User: The target is a DUF2508 domain-containing protein from Bacillota: MKSIWLNTIGSRVQDHTQAEKETLSILEQLDSARQEWINAQNYYDNVLDKDLIDHAAYLLKAAERKYIYLLKVAKEKGIRQHPF

The starting antibody Fv, numbered sequentially along each chain, is: VH: EVKLHQSGAELVNPGASVKISCKAPGYSFTSDPIEWVKQRPGHGLEWIGEILPSVGYTNYNEKFKDKATFTADTSSNTAYMQLSSLTSDDSAVYYCAKDSLGYWGQGTTVTVSS VL: DIELTQSPSSMYASLGERVTITCKASQDVLKFLNWFQQKPGKSPKTLIYHSDKLQDGVPSRFSGSGSGQDYSLIISSLEFEDMGIYYCLQGLMSPVTFGGGTKLELK

Here is the predicted structure of the unmutated complex.
Amino acid sequence: MKSIWLNTIGSRVQDHTQAEKETLSILEQLDSARQEWINAQNYYDNVLDKDLIDHAAYLLKAAERKYIYLLKVAKEKGIRQHPF
Amino acid sequence: EVKLHQSGAELVNPGASVKISCKAPGYSFTSDPIEWVKQRPGHGLEWIGEILPSVGYTNYNEKFKDKATFTADTSSNTAYMQLSSLTSDDSAVYYCAKDSLGYWGQGTTVTVSS
Amino acid sequence: DIELTQSPSSMYASLGERVTITCKASQDVLKFLNWFQQKPGKSPKTLIYHSDKLQDGVPSRFSGSGSGQDYSLIISSLEFEDMGIYYCLQGLMSPVTFGGGTKLELK
């Protein structure tokens, strides 16, 4: 925890610790979004009540678009690692 | 165990194109990327890129963006890589892989006649 | 691109010997470093993912360690079936990059 804050006089010494935190945050968001997407697929695939079909379809579409958005954010930053 | 099955070996002329297939299990095809890797003797391994078929996401290694094109057919659980404008440098074994390069296909040898 | 430097490039080892192979990355890869084995004419087989996690179906004599830029693959007691070429790869940043390989041969 030493190098970044020890050099706060003037300019930042390095951003690799900050960049690493941002990278890990994006990976956590990707993991969460992928899990939401898988859960929404399972809900959609198993819905039996016709009054819930539209709800399941909207949830699936929303989760899918969130995951695509986060994949694009990661790609723009050069981050390729996928959720485990 | 995940099984990835690739199309057979190809002998092709310079300047032609080739299309390699990779069939994956249906339960995982739409949810995880299919990745492509090139291996040449003396040149090691090179990541070509990946496709996530269900959402139309692709990510190419810049080195290969004008060489390789990824497509997929979700009804047959098959991903494809087309290689264009072939030269002798494209002669290699090509692998598909899944699960962050955790599972690999058997490889497809492409030989470009010089 | 992130460069991965493996050491050694080749080695001989005896059955039962502890073998250590190293991989140094040109920048921090946040433990997103994998190890795989390839035998002649065969497709790669993943051994270790995320620096130190054992892939399903891989014998427990294989282990991995490391963080930041410095990673190791360890075979605690070499067996005949472990002969082949070992590679590291980093998956954090695009493009995915690979080490040059380490050829492991029986003494």

Reply: All structures and effects on binding discussed here are computed predictions, not measurements.

User: The first trial makes VL D28H and VL F32H in CDR-L1. What happens?

Reply: The modelled interface is essentially unchanged, so the starting design remains the incumbent. VL His28 replaces a like-charge encounter with target Glu20 with a hydrogen bond. VL His32, however, trades phenylalanine's packing on target Leu27 and Gln81 for contact with His82. Gain and loss may cancel.

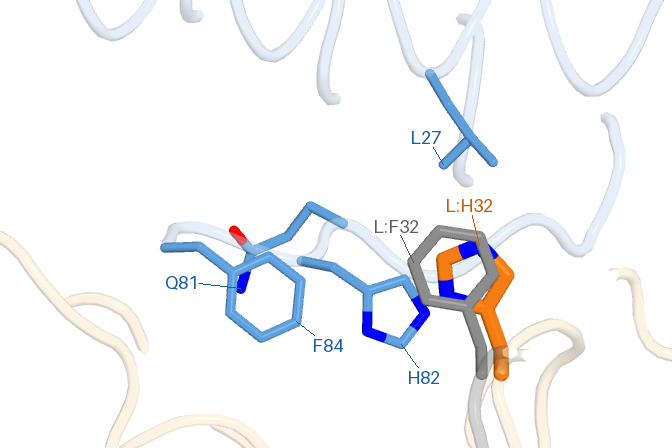
VL F32H near target Leu27, Gln81 and His82, with the old side chain gray, the new one orange and target residues blue. Dashes in these pictures mark polar contacts in a single prediction; some don't hold up in repeat predictions, and the text doesn't count them.

User: What about VH P33R in CDR-H1 with VH V55L in CDR-H2?

Reply: The modelled interface improves, and this becomes the incumbent. VH Arg33 packs on target His82, as proline did. The longer VH Leu55 keeps valine's contacts with target Trp37, Glu64 and Ile68 and also reaches Tyr67. Leucine plausibly fills this largely hydrophobic helical surface better, but either replacement could be responsible.

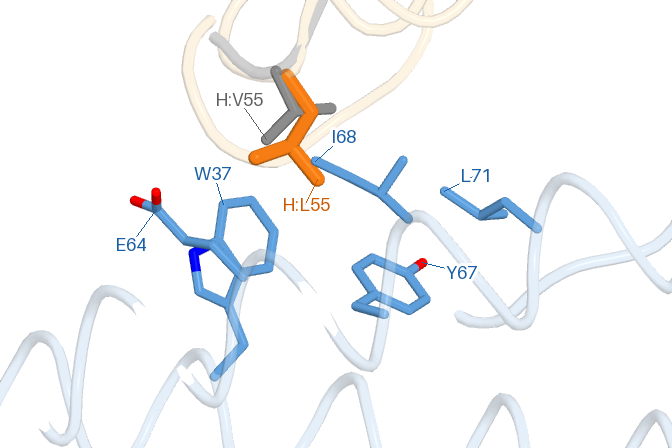
VH V55L near target Trp37, Glu64, Tyr67 and Ile68, with the old binder laid onto the new pose.

User: Next come VH Y57F in CDR-H2 and VL M93Y in CDR-L3.

Reply: The modelled interface holds level, and neither is kept. VH Phe57 lies against target Leu71 and Lys75 just as tyrosine does, suggesting the hydroxyl is dispensable. VL Tyr93 retains methionine's contact with target Ile79 while exchanging Gly78 for Thr23.

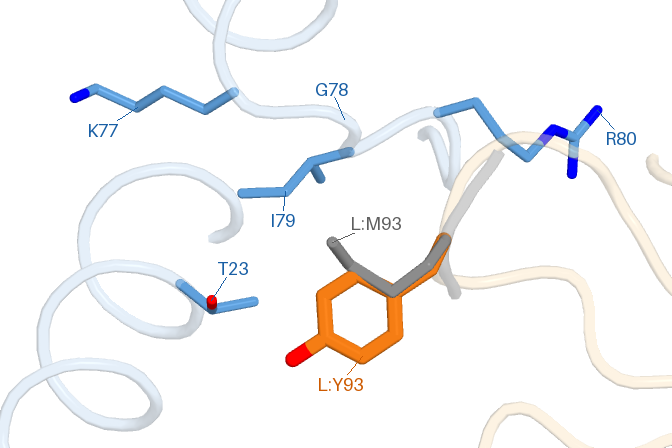
VL M93Y near target Thr23, Gly78 and Ile79.

User: How do VL G91N and VL S94I, both in CDR-L3, fare?

Reply: The modelled interface deteriorates, so the incumbent stays. The backbone of VL Gly91 hydrogen-bonds to target Arg80 and Gln81, whereas asparagine gives up those bonds for one to His82. VL Ile94 preserves the backbone bond to target Gly78 and packs more widely. The added packing may not make up for the disturbed backbone pairing.

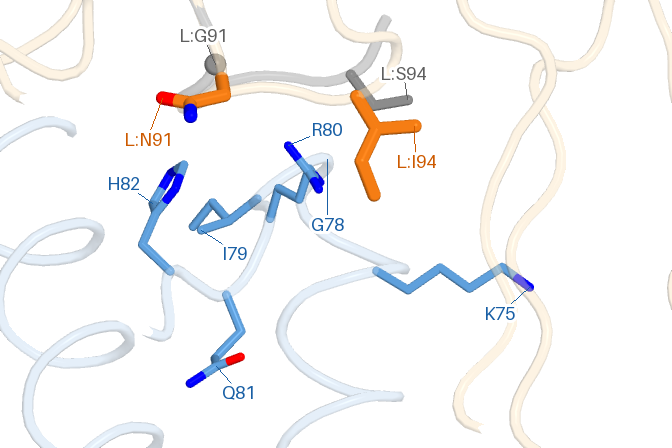
VL S94I and VL G91N along the target stretch from Gly78 to His82.

User: And VH Y57Q with VL L30G in CDR-L1?

Reply: The modelled interface deteriorates sharply, and both are dropped. VH Gln57 contacts target Ile68 and Leu71 but loses the ring's contact with Lys75, as does nearby VH Asn59. VL Gly30 has no side chain to replace leucine against target Thr23 and Leu24. Lost hydrophobic packing at either site could explain the decline.

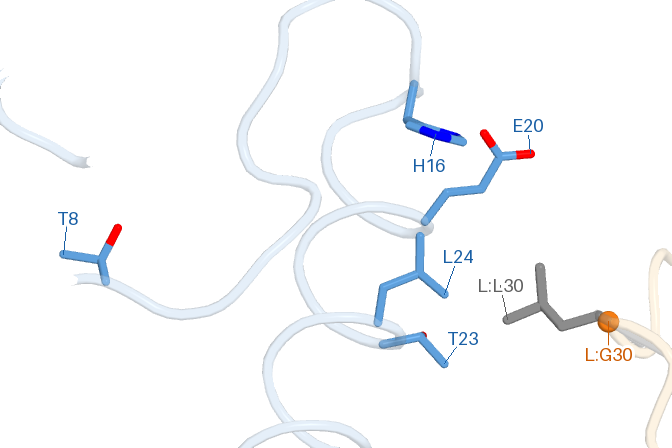
VL L30G near target Glu20, Thr23 and Leu24.

User: What comes of VH Y57S with VH D99S in CDR-H3?

Reply: There is a large deterioration in the modelled interface, and the incumbent stands. VH Ser57 only grazes target Leu71 and misses Lys75, probably because it is too short to stand in for a ring. VH Ser99 loses aspartate's contact with target Phe84. The salt bridge between VH Asp32 and target Arg34 also disappears.

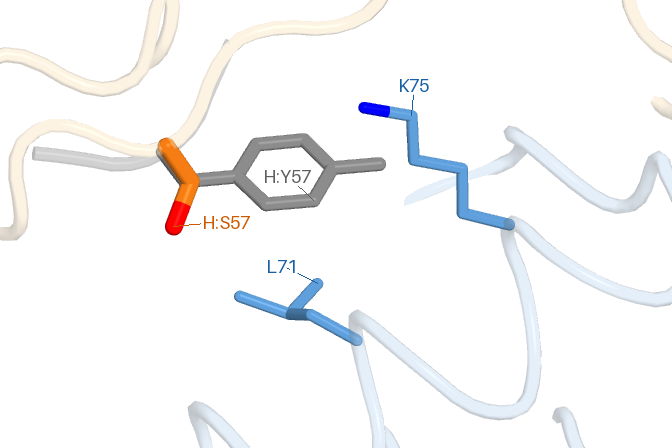
VH Y57S near target Leu71 and Lys75.

User: Suppose VH Y57F is paired with VH G102R in CDR-H3.

Reply: The modelled interface improves, and both join the incumbent. VH Phe57 preserves the packing on target Leu71 and Lys75, while VH Arg102, like glycine, makes no lasting target contact. Elsewhere, VH Ser100 gains a hydrogen bond to the target His82 backbone, and VL Phe32 and VL His50 meet target Phe84. The replaced residues' own contacts do not explain the gain, though an indirect effect on the loops is possible.

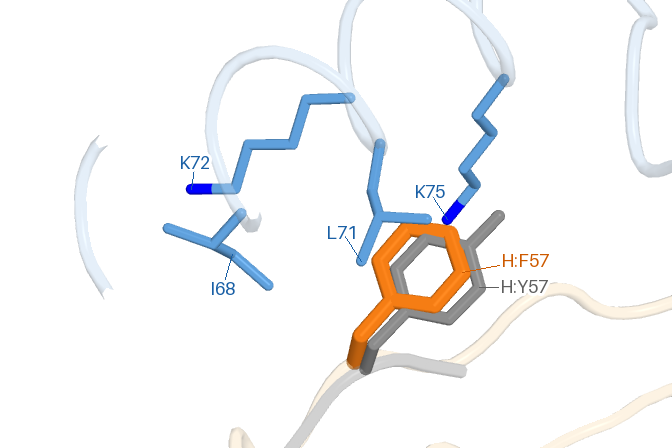
VH Y57F near target Leu71 and Lys75.

User: What do VH S31Y in CDR-H1 and VH S100Q in CDR-H3 do?

Reply: They leave the modelled interface about where it was and are not adopted. VH Tyr31 extends serine's contact with target Trp37 to Ile38 and Gln41. VH Gln100 keeps hydrogen bonds to target Gln81 and His82 and reaches Pro83 and Phe84. Meanwhile, VH Glu35 and VH Glu50 lose contacts with target His82, perhaps offsetting the extra reach.

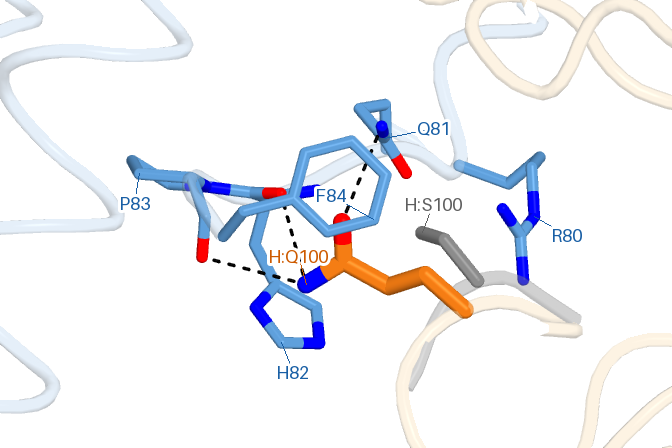
VH S100Q near target Gln81, His82, Pro83 and Phe84.

User: What if VH R33P and VH F57Y restore those two starting residues?

Reply: The modelled interface deteriorates, so the incumbent keeps arginine and phenylalanine. In the incumbent, VH Arg33 hydrogen-bonds to target His82 and to the backbone of Arg80 and Gln81. Proline packs there but cannot donate hydrogen bonds. Since either ring at VH 57 contacts target Leu71 and Lys75, losing arginine is the likelier cause, though it is not isolated.

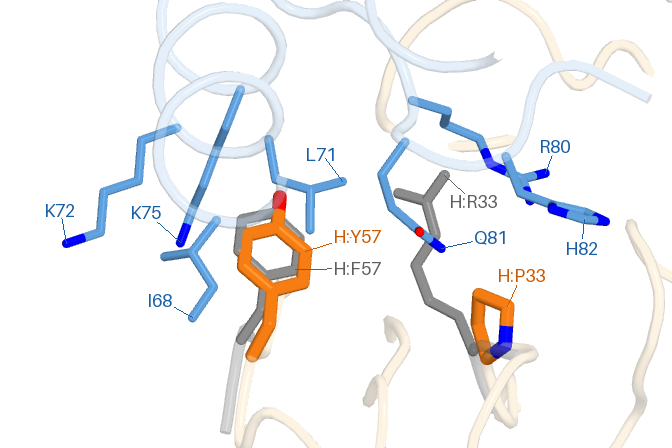
VH R33P and VH F57Y near target Leu71, Lys75, Arg80, Gln81 and His82.

User: How about VL M93Y with VL V96A in CDR-L3?

Reply: No real change appears in the modelled interface, and the incumbent remains. VL Tyr93 keeps contact with target Ile79 but lets go of Gly78. VL Ala96 still touches target Arg80, as valine does, and VH Trp47 now packs there too. Both positions seem to tolerate these size changes.

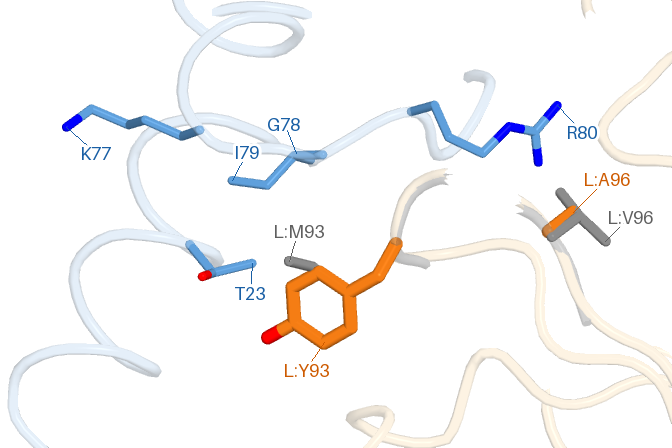
VL M93Y and VL V96A near target Gly78, Ile79 and Arg80.

User: Then VH T58K in CDR-H2 with VL L92F in CDR-L3?

Reply: With this pair the modelled interface deteriorates, and neither carries forward. VH Lys58 retains threonine's backbone bond to target Lys75, although it adds a positive charge nearby. VL Phe92 gains packing on target Thr23 and keeps leucine's backbone bond to Arg80, but loses the one to Gln81. The bulky ring may disturb that pairing.

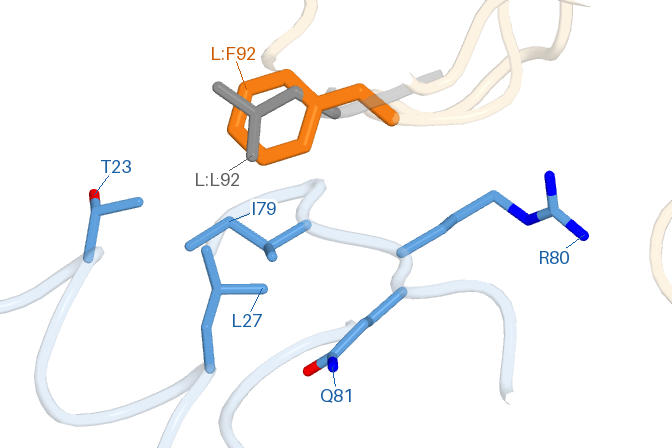
VL L92F near target Thr23, Arg80 and Gln81.

User: How do VL G91N and VL S94I behave on the present incumbent?

Reply: The modelled interface deteriorates severely, and they are set aside again. VL Asn91 packs on target Arg80 and His82 and bonds to the latter, but glycine's backbone bonds are gone. VL Ile94 largely preserves serine's contacts. VH Arg33, Glu35 and Glu50 each lose an interaction with target His82, suggesting that a side chain at VL 91 crowds this site.

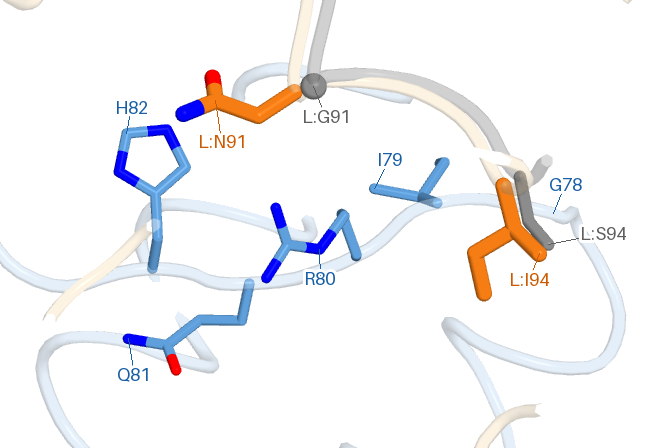
VL S94I and VL G91N near target Gly78, Arg80, Gln81 and His82.

User: What follows from VH D32Y in CDR-H1 and VH T58I?

Reply: A deterioration of the modelled interface follows, so the incumbent holds. VH Tyr32 forfeits aspartate's salt bridge to target Arg34 and merely brushes Phe84. VH Ile58 keeps the bond to target Lys75, which is made through the backbone. The missing charge pair is the more obvious suspect.

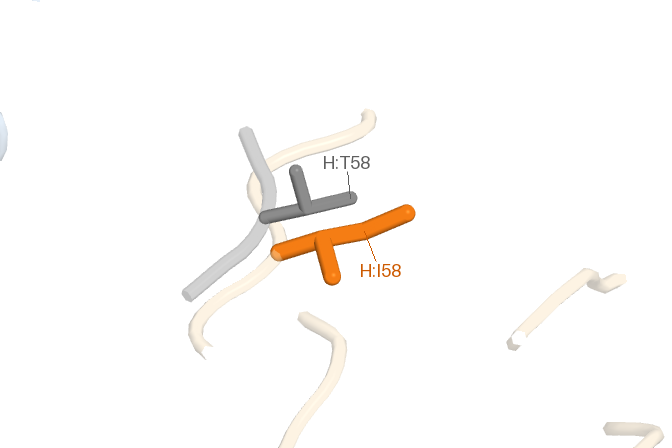
VH T58I, with no target residue close enough to be drawn.

User: And VH N59Y in CDR-H2 with VL G91P?

Reply: The modelled interface deteriorates markedly, and both are discarded. VH Tyr59 keeps asparagine's packing on target Lys75 and adds a hydrogen bond to its backbone. VL Pro91 still bonds to target Arg80 but loses Gln81 and packs on His82, where VH Arg33, Glu35 and Glu50 again lose interactions. The resemblance to VL G91N points toward the loss of glycine.

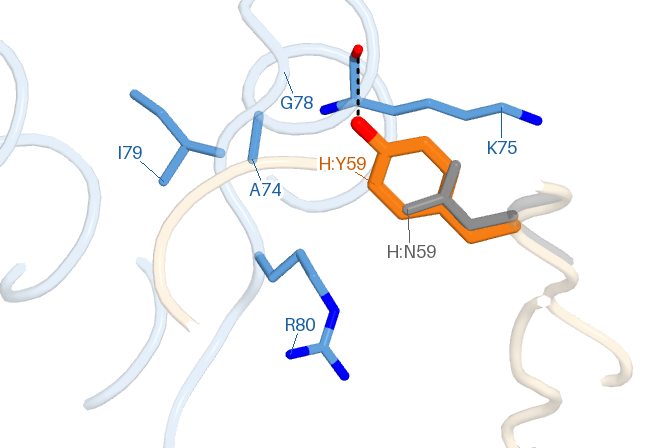
VH N59Y near target Lys75, Gly78 and Arg80.

User: What is the result of VH F57Q with VH S100N?

Reply: The modelled interface deteriorates steeply, leaving the incumbent in place. VH Gln57 abandons target Leu71 and Lys75 and scarcely reaches Ile68. VH Asn100 swaps serine's hydrogen bonds with target Gln81 and His82 for one to Arg80. Both the aromatic packing and the polar network suffer, so either may contribute.

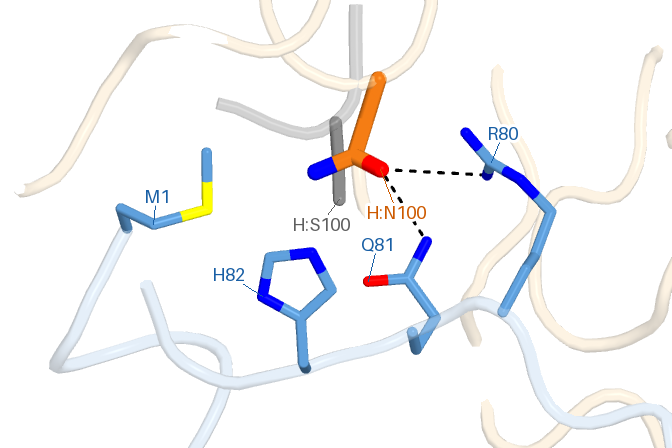
VH S100N near target Arg80, Gln81 and His82.

User: What about VH F57P with VH T58I?

Reply: Here the modelled interface deteriorates, and neither is retained. VH Pro57 only skims target Ile68 and Leu71, and both it and VH Asn59 lose contact with Lys75. VH Ile58 again keeps its backbone bond. Every non-aromatic replacement at VH 57 accompanies a decline, which suggests the ring matters, although each comes with another change.

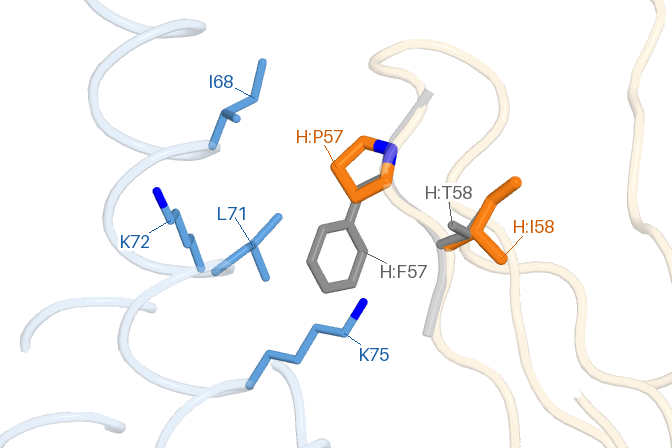
VH F57P and VH T58I near target Ile68, Leu71 and Lys75.

User: Which design is best overall?

Reply: The incumbent, carrying VH P33R, V55L, Y57F and G102R with VL unchanged. Its modelled interface improves on the start and is predicted with confidence: VH: EVKLHQSGAELVNPGASVKISCKAPGYSFTSDRIEWVKQRPGHGLEWIGEILPSLGFTNYNEKFKDKATFTADTSSNTAYMQLSSLTSDDSAVYYCAKDSLRYWGQGTTVTVSS VL: DIELTQSPSSMYASLGERVTITCKASQDVLKFLNWFQQKPGKSPKTLIYHSDKLQDGVPSRFSGSGSGQDYSLIISSLEFEDMGIYYCLQGLMSPVTFGGGTKLELK

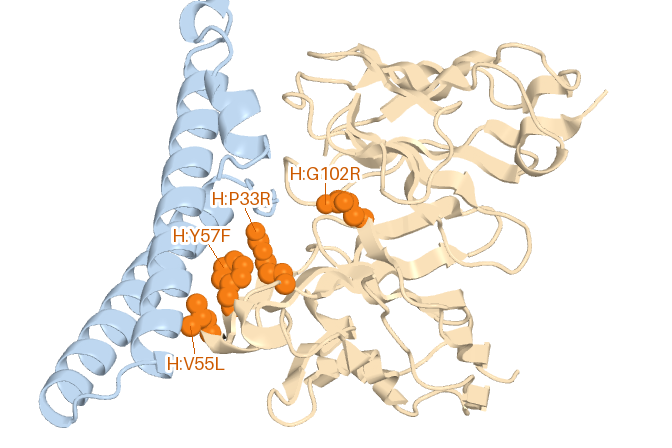
The whole final complex, with the target pale blue, the binder pale orange and the side chains that differ from the start as orange spheres.

User: What does this target want from a binder?

Reply: The predictions favor a close polar fit around the target loop from Gly78 to Phe84. VH Glu35 and Glu50 form salt bridges with target Arg80, while VH Arg33 and Ser100 supply hydrogen bonds around target Gln81 and His82. VL Gly91, Leu92 and Ser94 pair with the loop through their backbones, with glycine apparently leaving needed room.

On the target's helices, they favor an aromatic ring at VH 57 against Leu71 and Lys75, leucine at VH 55 against Trp37 and Ile68, a hydrophobic side chain at VL 30 against Thr23 and Leu24, and an acidic one at VH 32 opposite Arg34. VH Arg102 belongs to the favored design, but its role is unclear.

Because the replacements come in pairs, these preferences are inferences. The predictions argue against removing the VH 57 ring, replacing VL Gly91, or trading established backbone bonds and salt bridges for extra bulk.